Student: The target is cytosine deaminase, with this sequence: MDSSAQPIRRIASNLLWTPGGIVRNPLLTLAPDGWVVAVGSCSDPDRLAATEFYAGLLVPDFPADYRTAFERLCRDSATPLPELLAQTVTPGGVLVVISGLDYESMRLTSRSQIRRL

The starting design is a 71-residue minibinder: NELNEDERKQMRIEVRWFVRQFRRYAGLSDKEIRRKSKNEFKEIVPDEEELDELIDEALREVAEEEAAAAQ

Computed backbone of the complex, before any changes:
């Protein structure tokens, strides 16, 4: 067997949501099972060839039924998304990216979309 | 359906960020960046002409940033 062949993903995006606040230009390293094992800054040119880039806000630990959860969040335009996410994330969830945001207010818009990474 | 003024302003932020990452960190050509950007944003901005304009603006803006940084 060759356990060194397990794939590792590096994912960069515009923003990352954390319970402690928004991180700009994040670089996440994921284990093969999707666990985030490191959070860095996307400024190291040696990482470019193997990095996946997605525009938007990365959210770790999003509910596994992410489309249903996202539809629910989209119905609350009065609350900034980071505040909604604090009440939405759950341990053992999935990594998603949410795009099409209003970055001035950090709110979802009618064009916002979610993708599971 | 077409972007309104506020939507276009916000999409410029995302598209410019995306283009900048590929220019700065992946070294891709403008042609490759355009292809990746169209794939990334086509569902948010389905009007191909609007999306092309956003990508063109982003490519110009990032090129200007690189030129200024080289001073």
């Amino acid at each position: 067997m060759d356990s060194s062949a397990q794939p590792i993903r590096r994912i960069a995006s515009n923003l990352l949501w954390t319970p402690g606040g928004i991180v700009r230009n994040p670089l996440l390293t994921l284990a093969p099972d999707g666990w985030v094992v490191a959070v860095g800054s996307c400024s190291d040119p040696d990482r470019l060839a193997a990095t996946e880039f997605y525009a938007g806000l990365l959210v770790p630990d999003f509910p596994a039924d992410y489309r249903t959860a996202f539809e629910r969040l989209c119905r609350d335009s009065a609350t900034p998304l980071p505040e909604l996410l604090a009440q939405t994330v759950t341990p053992g969830g999935v990594l998603v990216v949410i795009s099409g945001l209003d970055y001035e207010s950090m709110r979802l818009t009618s064009r916002s979309q979610i993708r599971r990474l | 359906n077409e972007l309104n003024e506020d939507e276009r302003k916000q999409m410029r932020i995302e598209v410019r960020w995306f283009v900048r990452q590929f220019r700065r960190y992946a070294g891709l050509s403008d042609k490759e960046i355009r292809r990746k950007s169209k794939n990334e944003f086509k569902e948010i901005v389905p009007d191909e002409e609007e999306l092309d304009e956003l990508i063109d603006e982003a490519l110009r803006e990032v090129a200007e940033e690189e030129a200024a940084a080289a001073q």

How does it sit on the target?

Tutor: Every structure and outcome here is computed, with no laboratory measurement behind it. The binder's first helix runs from target Tyr103 past Asn14 to Phe53. Its second helix meets target Ala55, Ser99 and Arg115, and its N-terminal loop lies against target Arg111.

Student: Binder Trp17 rests against target Asn14. Is Trp17 to Phe favourable for binding?

Tutor: No, it is predicted to be very unfavourable. No reliable pose emerges, so there are no new contacts to explain why.

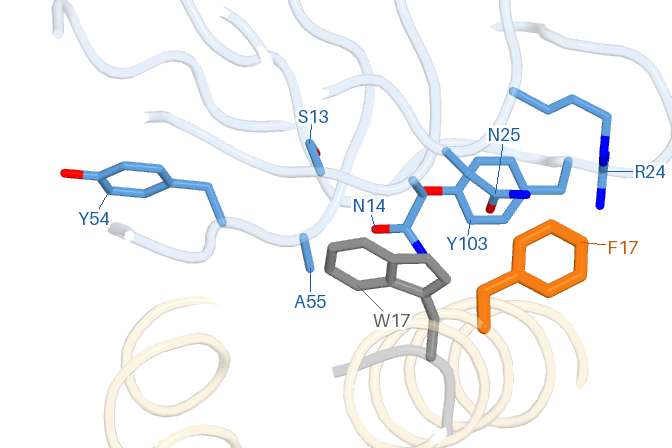
Binder Trp17 to Phe, with the old side chain gray, the new one orange, and target residues including Asn14 and Tyr103 blue. Throughout, dashed lines are the polar contacts of just the one model drawn; a bond that most other predictions lack is treated as absent in the text.

Student: Binder Glu40 forms a salt bridge with target Arg115, touches Ala55 and hydrogen-bonds to its backbone. How does Glu40 to Leu alter the interaction?

Tutor: The predicted interaction is greatly diminished, and the binder's placement becomes uncertain. Leucine can make neither polar contact, which is the likely cost.

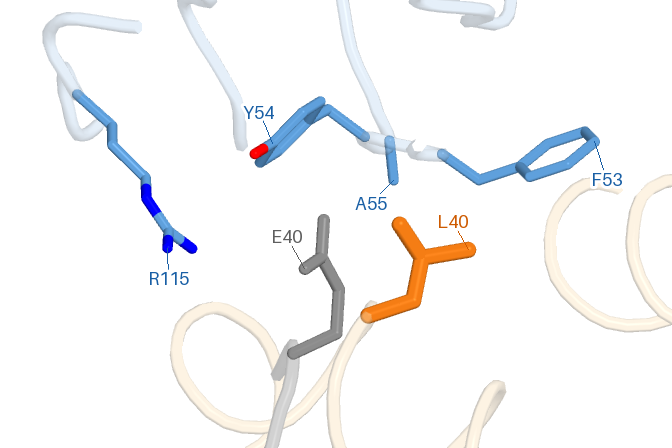
Binder Glu40 to Leu, near target Ala55 and Arg115.

Student: Back to binder Trp17, beside target Asn14. True or false: Trp17 to Ser strengthens binding.

Tutor: False; predicted binding gets far weaker, with no dependable pose. Serine probably offers too little surface to replace a ring.

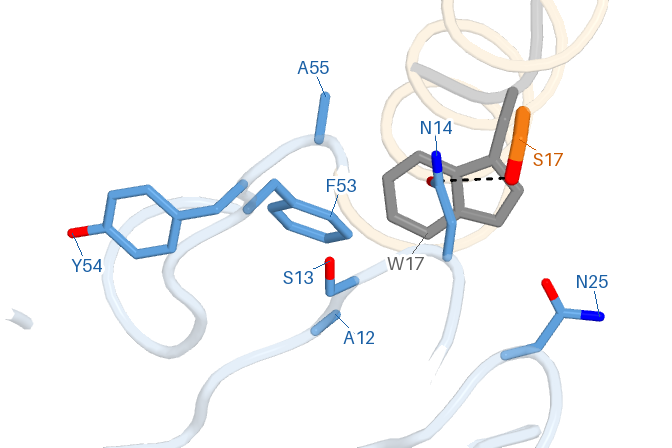
Binder Trp17 to Ser, near target Asn14 and Phe53.

Student: Binder Gln21 touches target Phe53, binder Ala26 grazes Leu48, and binder Phe41 meets Ala55. With Gln21 to Met, Ala26 to Pro and Phe41 to Trp, would the complex be more or less stable?

Tutor: Much less stable, by prediction, and without a clear arrangement. Proline may disturb the first helix and tryptophan may crowd its neighbours, but the three effects cannot be separated.

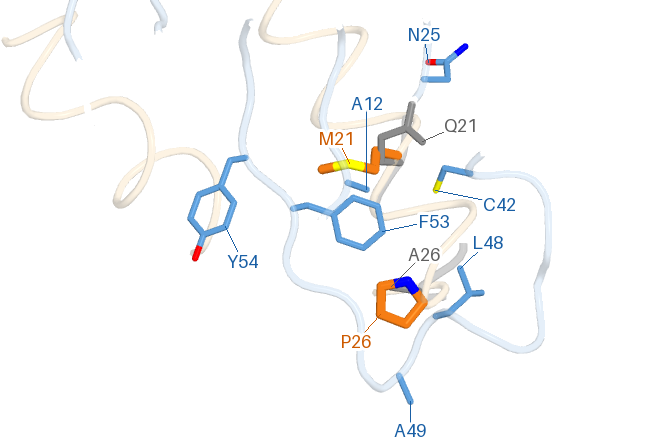
Binder Gln21 to Met and Ala26 to Pro, laid onto the earlier pose near target Leu48 and Phe53.

Student: Binder Ile44 nestles against target Ser99, Arg111 and Gln113, its backbone hydrogen-bonded to Arg111. Would Ile44 to Asn give a firmer hold, together with Gln21 to Ala at target Phe53 and Glu40 to Met at target Ala55 and Arg115?

Tutor: No, the expected hold is far looser, and the pose is unresolved. Giving up both a salt bridge and nonpolar packing could account for that, though no single substitution can be blamed.

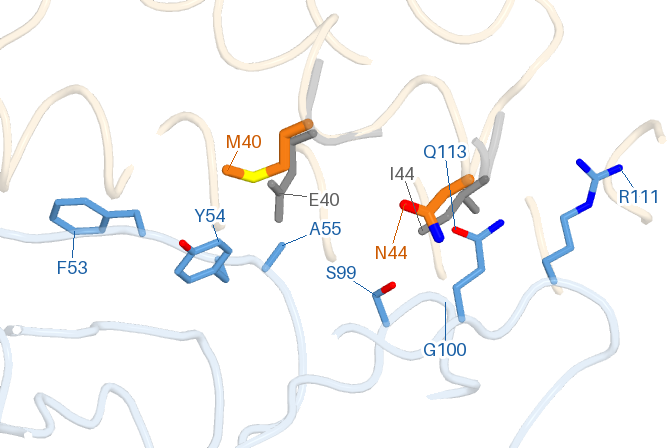
Binder Glu40 to Met and Ile44 to Asn, laid onto the earlier pose near target Ala55, Ser99 and Arg111.

Student: Is Gln21 to Asn alone, at that contact with target Phe53, a favourable change?

Tutor: Yes, the prediction is strongly favourable, and this becomes the working design. Binder Asn21 still touches target Phe53 and adds hydrogen bonds to Asn14 and the Ser13 backbone. Being one carbon shorter seems to position the amide for these partners. Binder Gln10 also gains a hydrogen bond to target Glu104, and binder Tyr25 reaches Phe53.

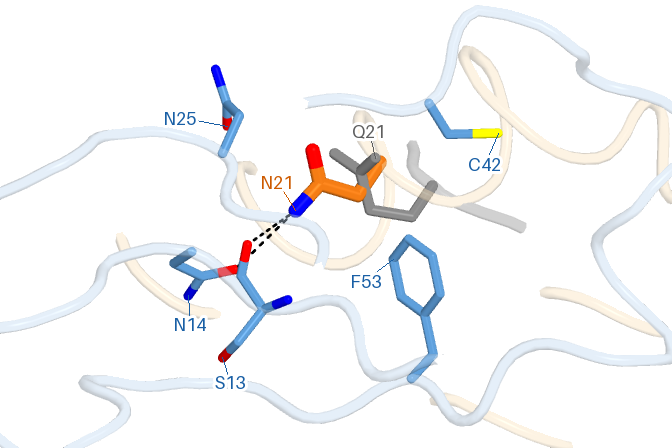
Binder Gln21 to Asn, near target Ser13, Asn14 and Phe53.

Student: Binder Ile44 still contacts target Ser99, Arg111 and Gln113. What does Ile44 to Met do to the interaction?

Tutor: The modelled interaction is sharply diminished. Methionine keeps target Ser99 and the backbone hydrogen bond, but stops packing against Arg111 and Gln113. Binder Glu2 and Leu3 also lose contacts with Arg111, and binder Gln10 loses its bond to target Tyr103. In this design, branched isoleucine may steady that whole end.

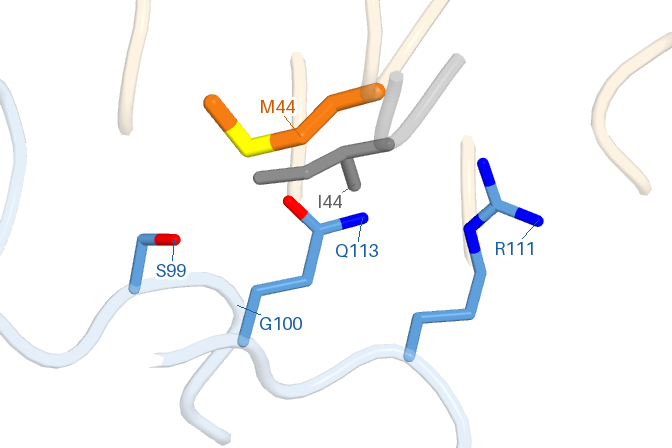
Binder Ile44 to Met, near target Ser99, Arg111 and Gln113.

Student: Binder Glu14 lies against target Ala55 and Tyr103, hydrogen-bonding to Tyr103 and the Gly100 backbone. True or false: Glu14 to Arg strengthens binding.

Tutor: False; computed binding is far weaker, with no trustworthy pose. Arginine is longer, oppositely charged and a hydrogen-bond donor, so it probably cannot replace an acceptor here.

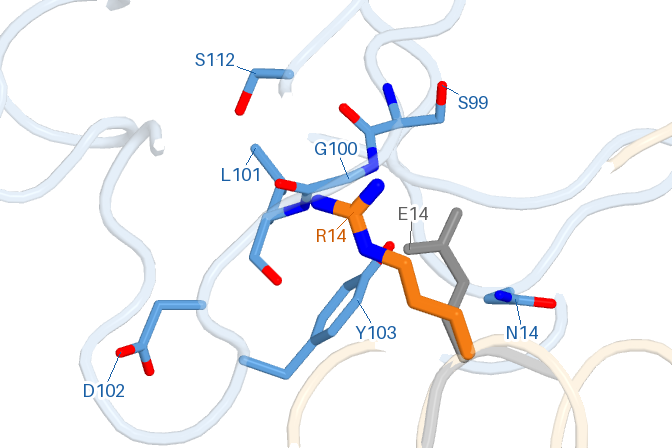
Binder Glu14 to Arg, laid onto the earlier pose near target Gly100 and Tyr103.

Student: Binder Gln10 touches target Asp102 and hydrogen-bonds to Glu104 and the Tyr103 backbone. Binder Trp17 now meets target Asn14, Leu15 and Tyr103, while binder Phe18 covers Phe53, Tyr54 and Ala55. Would Gln10 to Asn, Trp17 to Phe and Phe18 to Leu make the complex more or less stable?

Tutor: More stable in the prediction, so all three join the working design. Binder Phe17 spans target Ala12 to Asn14 and Phe53 to Ala55, and Leu18 retains its predecessor's partners. Binder Asn10 lies along target Leu101 to Tyr103, keeping the backbone bond. Binder Asn21 and Glu40 lose their bonds to the target backbone.

Trp17 to Phe alone fares badly in the starting design, so context matters. Perhaps the smaller Leu18 makes room for the ring, though Asn10 or Asn21 could also contribute.

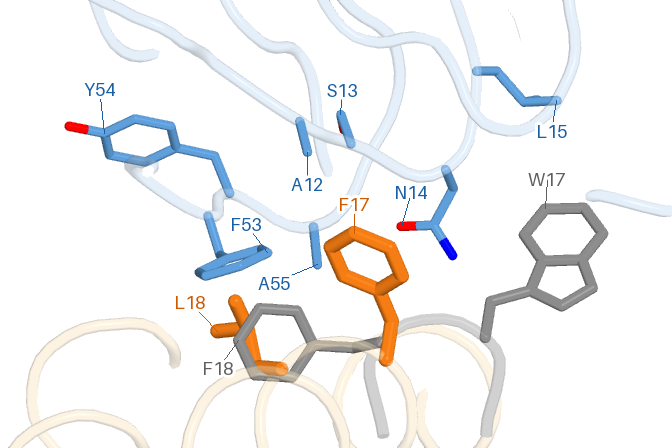
Binder Trp17 to Phe and Phe18 to Leu, near target Asn14, Phe53 and Ala55.

Student: Binder Glu14 bonds to target Gly100 and Tyr103, while binder Tyr25 and Phe41 touch Phe53 and Ala55 respectively. With Glu14 to Thr, Tyr25 to Arg and Phe41 to Met, would the binder hold more firmly?

Tutor: No, far less firmly, as modelled. It adopts a different pose, with Thr14 against target Val39, Met41 just brushing that residue, and Arg25 on target Trp35. Losing the glutamate's bonds and two rings together may undo the original fit.

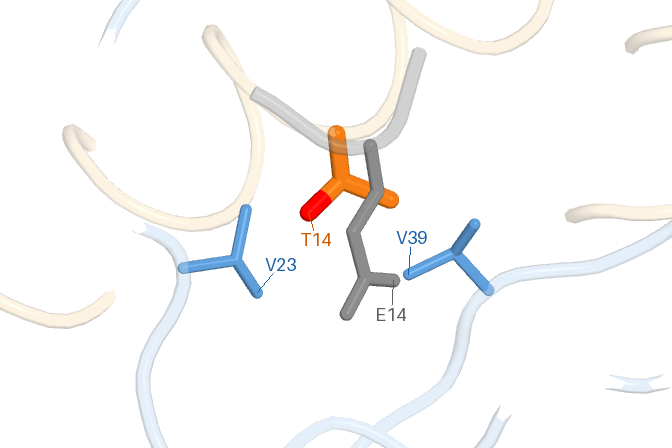
Binder Glu14 to Thr, with the old binder laid onto the new pose near target Val23 and Val39.

Student: In the current working design, Ile44 again meets target Ser99, Arg111 and Gln113. Is Ile44 to Met favourable here?

Tutor: It is predicted to be neutral, so isoleucine stays. Methionine keeps the backbone bond and touches both target Ser99 and Gln113, although binder Phe41 leaves Ala55. Retaining Gln113, or a better seated first helix, may explain the tolerance.

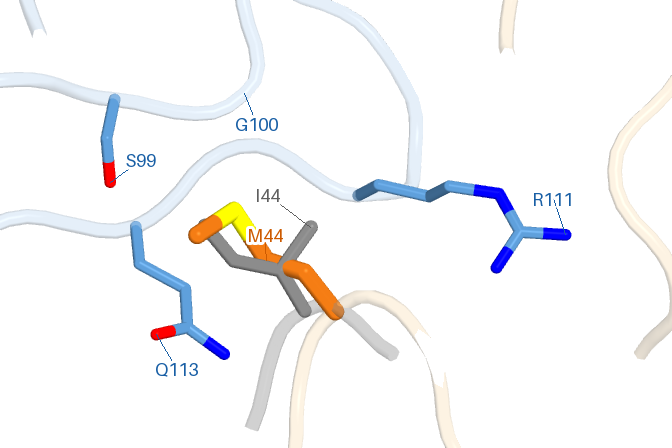
Binder Ile44 to Met, beside target Ser99, Arg111 and Gln113.

Student: Binder Ala26 has no consistent target contact. How does Ala26 to His alter the interaction?

Tutor: The predicted interaction is enhanced, and His26 enters the working design. It hydrogen-bonds to the backbone of target Thr51 and leans on Phe53. A polar ring can do both, apparently extending the interface beyond alanine's reach.

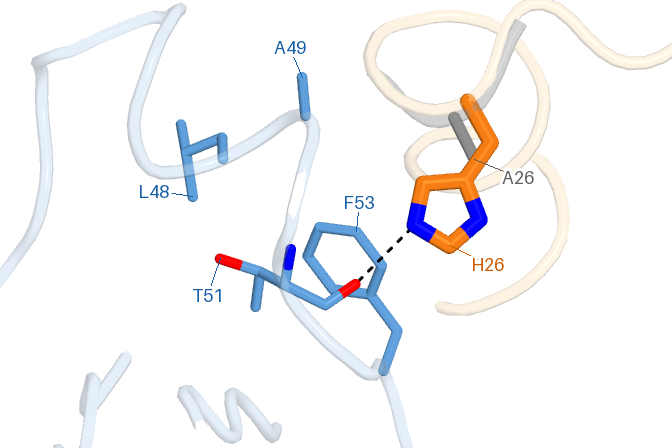
Binder Ala26 to His, near target Thr51 and Phe53.

Student: Binder Ile44 now touches target Gly100 as well as Ser99, Arg111 and Gln113. True or false: Ile44 to Met strengthens binding in this design.

Tutor: False; predicted binding is essentially unchanged, and isoleucine remains. Methionine again keeps target Ser99, Gln113 and the backbone bond to Arg111, which seems sufficient even though binder Phe41 loses Ala55.

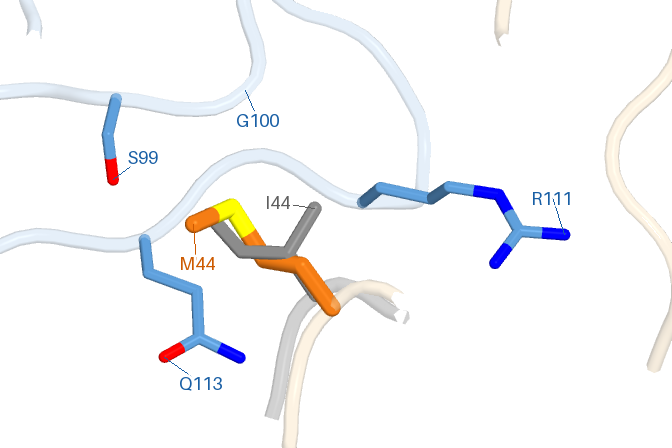
Binder Ile44 to Met, near target Ser99, Gly100, Arg111 and Gln113.

Student: Binder Glu2 skims target Arg111, binder Asn10 lies along Leu101 to Tyr103 with its backbone partner, and binder Asn21 now touches only Phe53. Would Glu2 to Ser, Asn10 to Leu and Asn21 to Val leave the complex more or less stable?

Tutor: Far less stable, the prediction says, with no settled pose. Leucine's side chain cannot hydrogen-bond to the backbone of target Tyr103, but the other substitutions may matter too.

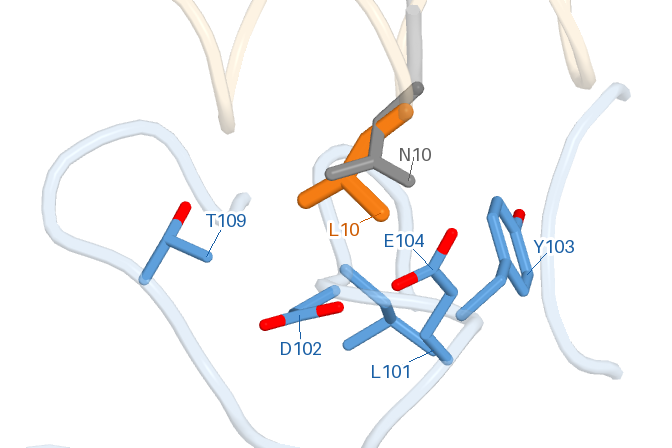
Binder Asn10 to Leu, near target Leu101, Asp102 and Tyr103.

Student: Binder Phe17 bridges target Ala12 to Asn14 and Phe53 to Ala55. Would Phe17 to Leu give a firmer hold?

Tutor: No, a much weaker hold is expected. The pose shifts, leaving Leu17 against only target Asn14 and Tyr103. Binder Leu18, Asn21 and Phe22 gain contacts, but binder Asn10 loses Tyr103 and Asn1 loses its backbone bond to target Arg111. The flat ring probably seats the helix in a way leucine cannot.

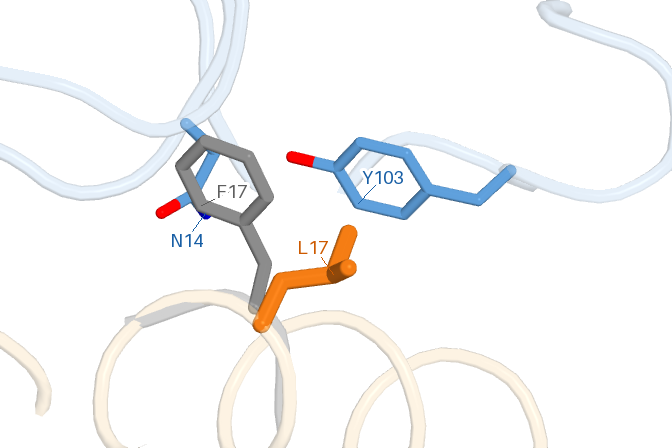
Binder Phe17 to Leu, with the old binder laid onto the new pose near target Asn14 and Tyr103.

Student: Binder Glu66, in the third helix, makes no lasting target contact. Is Glu66 to Leu favourable?

Tutor: It is computed to be neither favourable nor harmful, and is not kept. Leucine also stays clear of the target, presumably explaining the indifference.

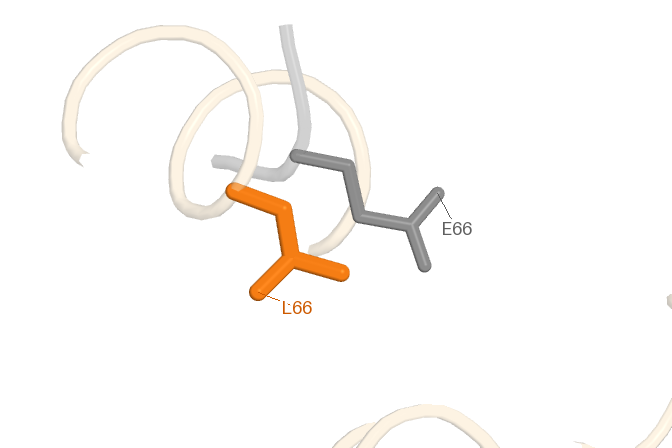
Binder Glu66 to Leu, with no target residue close enough to draw.

Student: Binder Glu64, on the same helix, also lacks a regular target partner. How does Glu64 to Ala affect the interaction?

Tutor: It leaves the predicted interaction about the same, so glutamate stays. Alanine finds no partner either, probably because this position lies outside the interface.

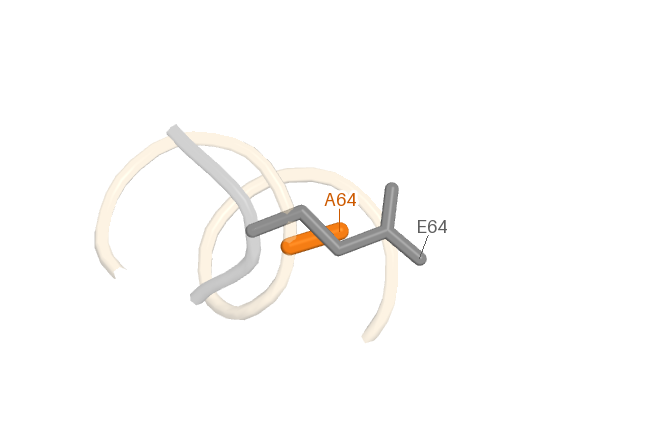
Binder Glu64 to Ala, with no target residue near enough to show.

Student: Which design comes out best overall?

Tutor: The one carrying Gln10 to Asn, Trp17 to Phe, Phe18 to Leu, Gln21 to Asn and Ala26 to His. Its interface is confidently modelled, and its predicted binding is far better than at the start.

Its sequence is: NELNEDERKNMRIEVRFLVRNFRRYHGLSDKEIRRKSKNEFKEIVPDEEELDELIDEALREVAEEEAAAAQ

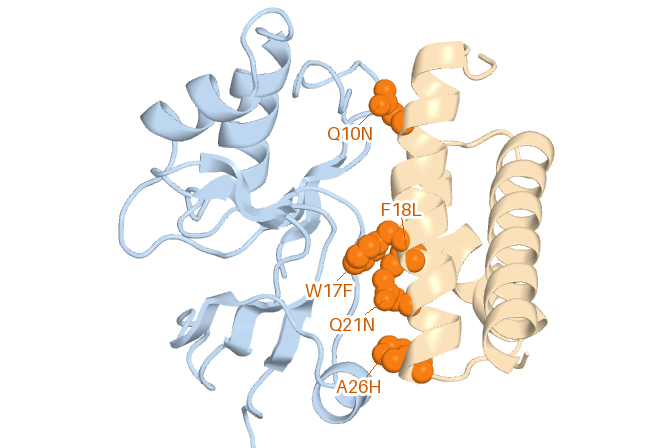
The whole final complex, with the target pale blue, the binder pale orange, and side chains that differ from the start as orange spheres.

Student: What does this target want from a binder?

Tutor: The predictions favour a first helix that combines close packing with hydrogen bonds to the target's backbone. Binder Asn10 and Glu14 supply polar groups for target Gly100 and Tyr103. Binder Phe17, in the company of Leu18, lays a ring between the stretches around target Asn14 and Phe53. A short amide at binder position 21 and the rings of Tyr25 and His26 gather around Phe53, with histidine also bonding to target Thr51.

On the second helix, they favour acidic Glu40 opposite target Arg115 and a nonpolar residue at position 44, where isoleucine is more dependable than methionine. They disfavour arginine at binder position 14, serine or leucine at 17, and leucine at 40, while the two third-helix substitutions offer nothing. As positions 17 and 44 show, a substitution's predicted effect can depend on the design around it.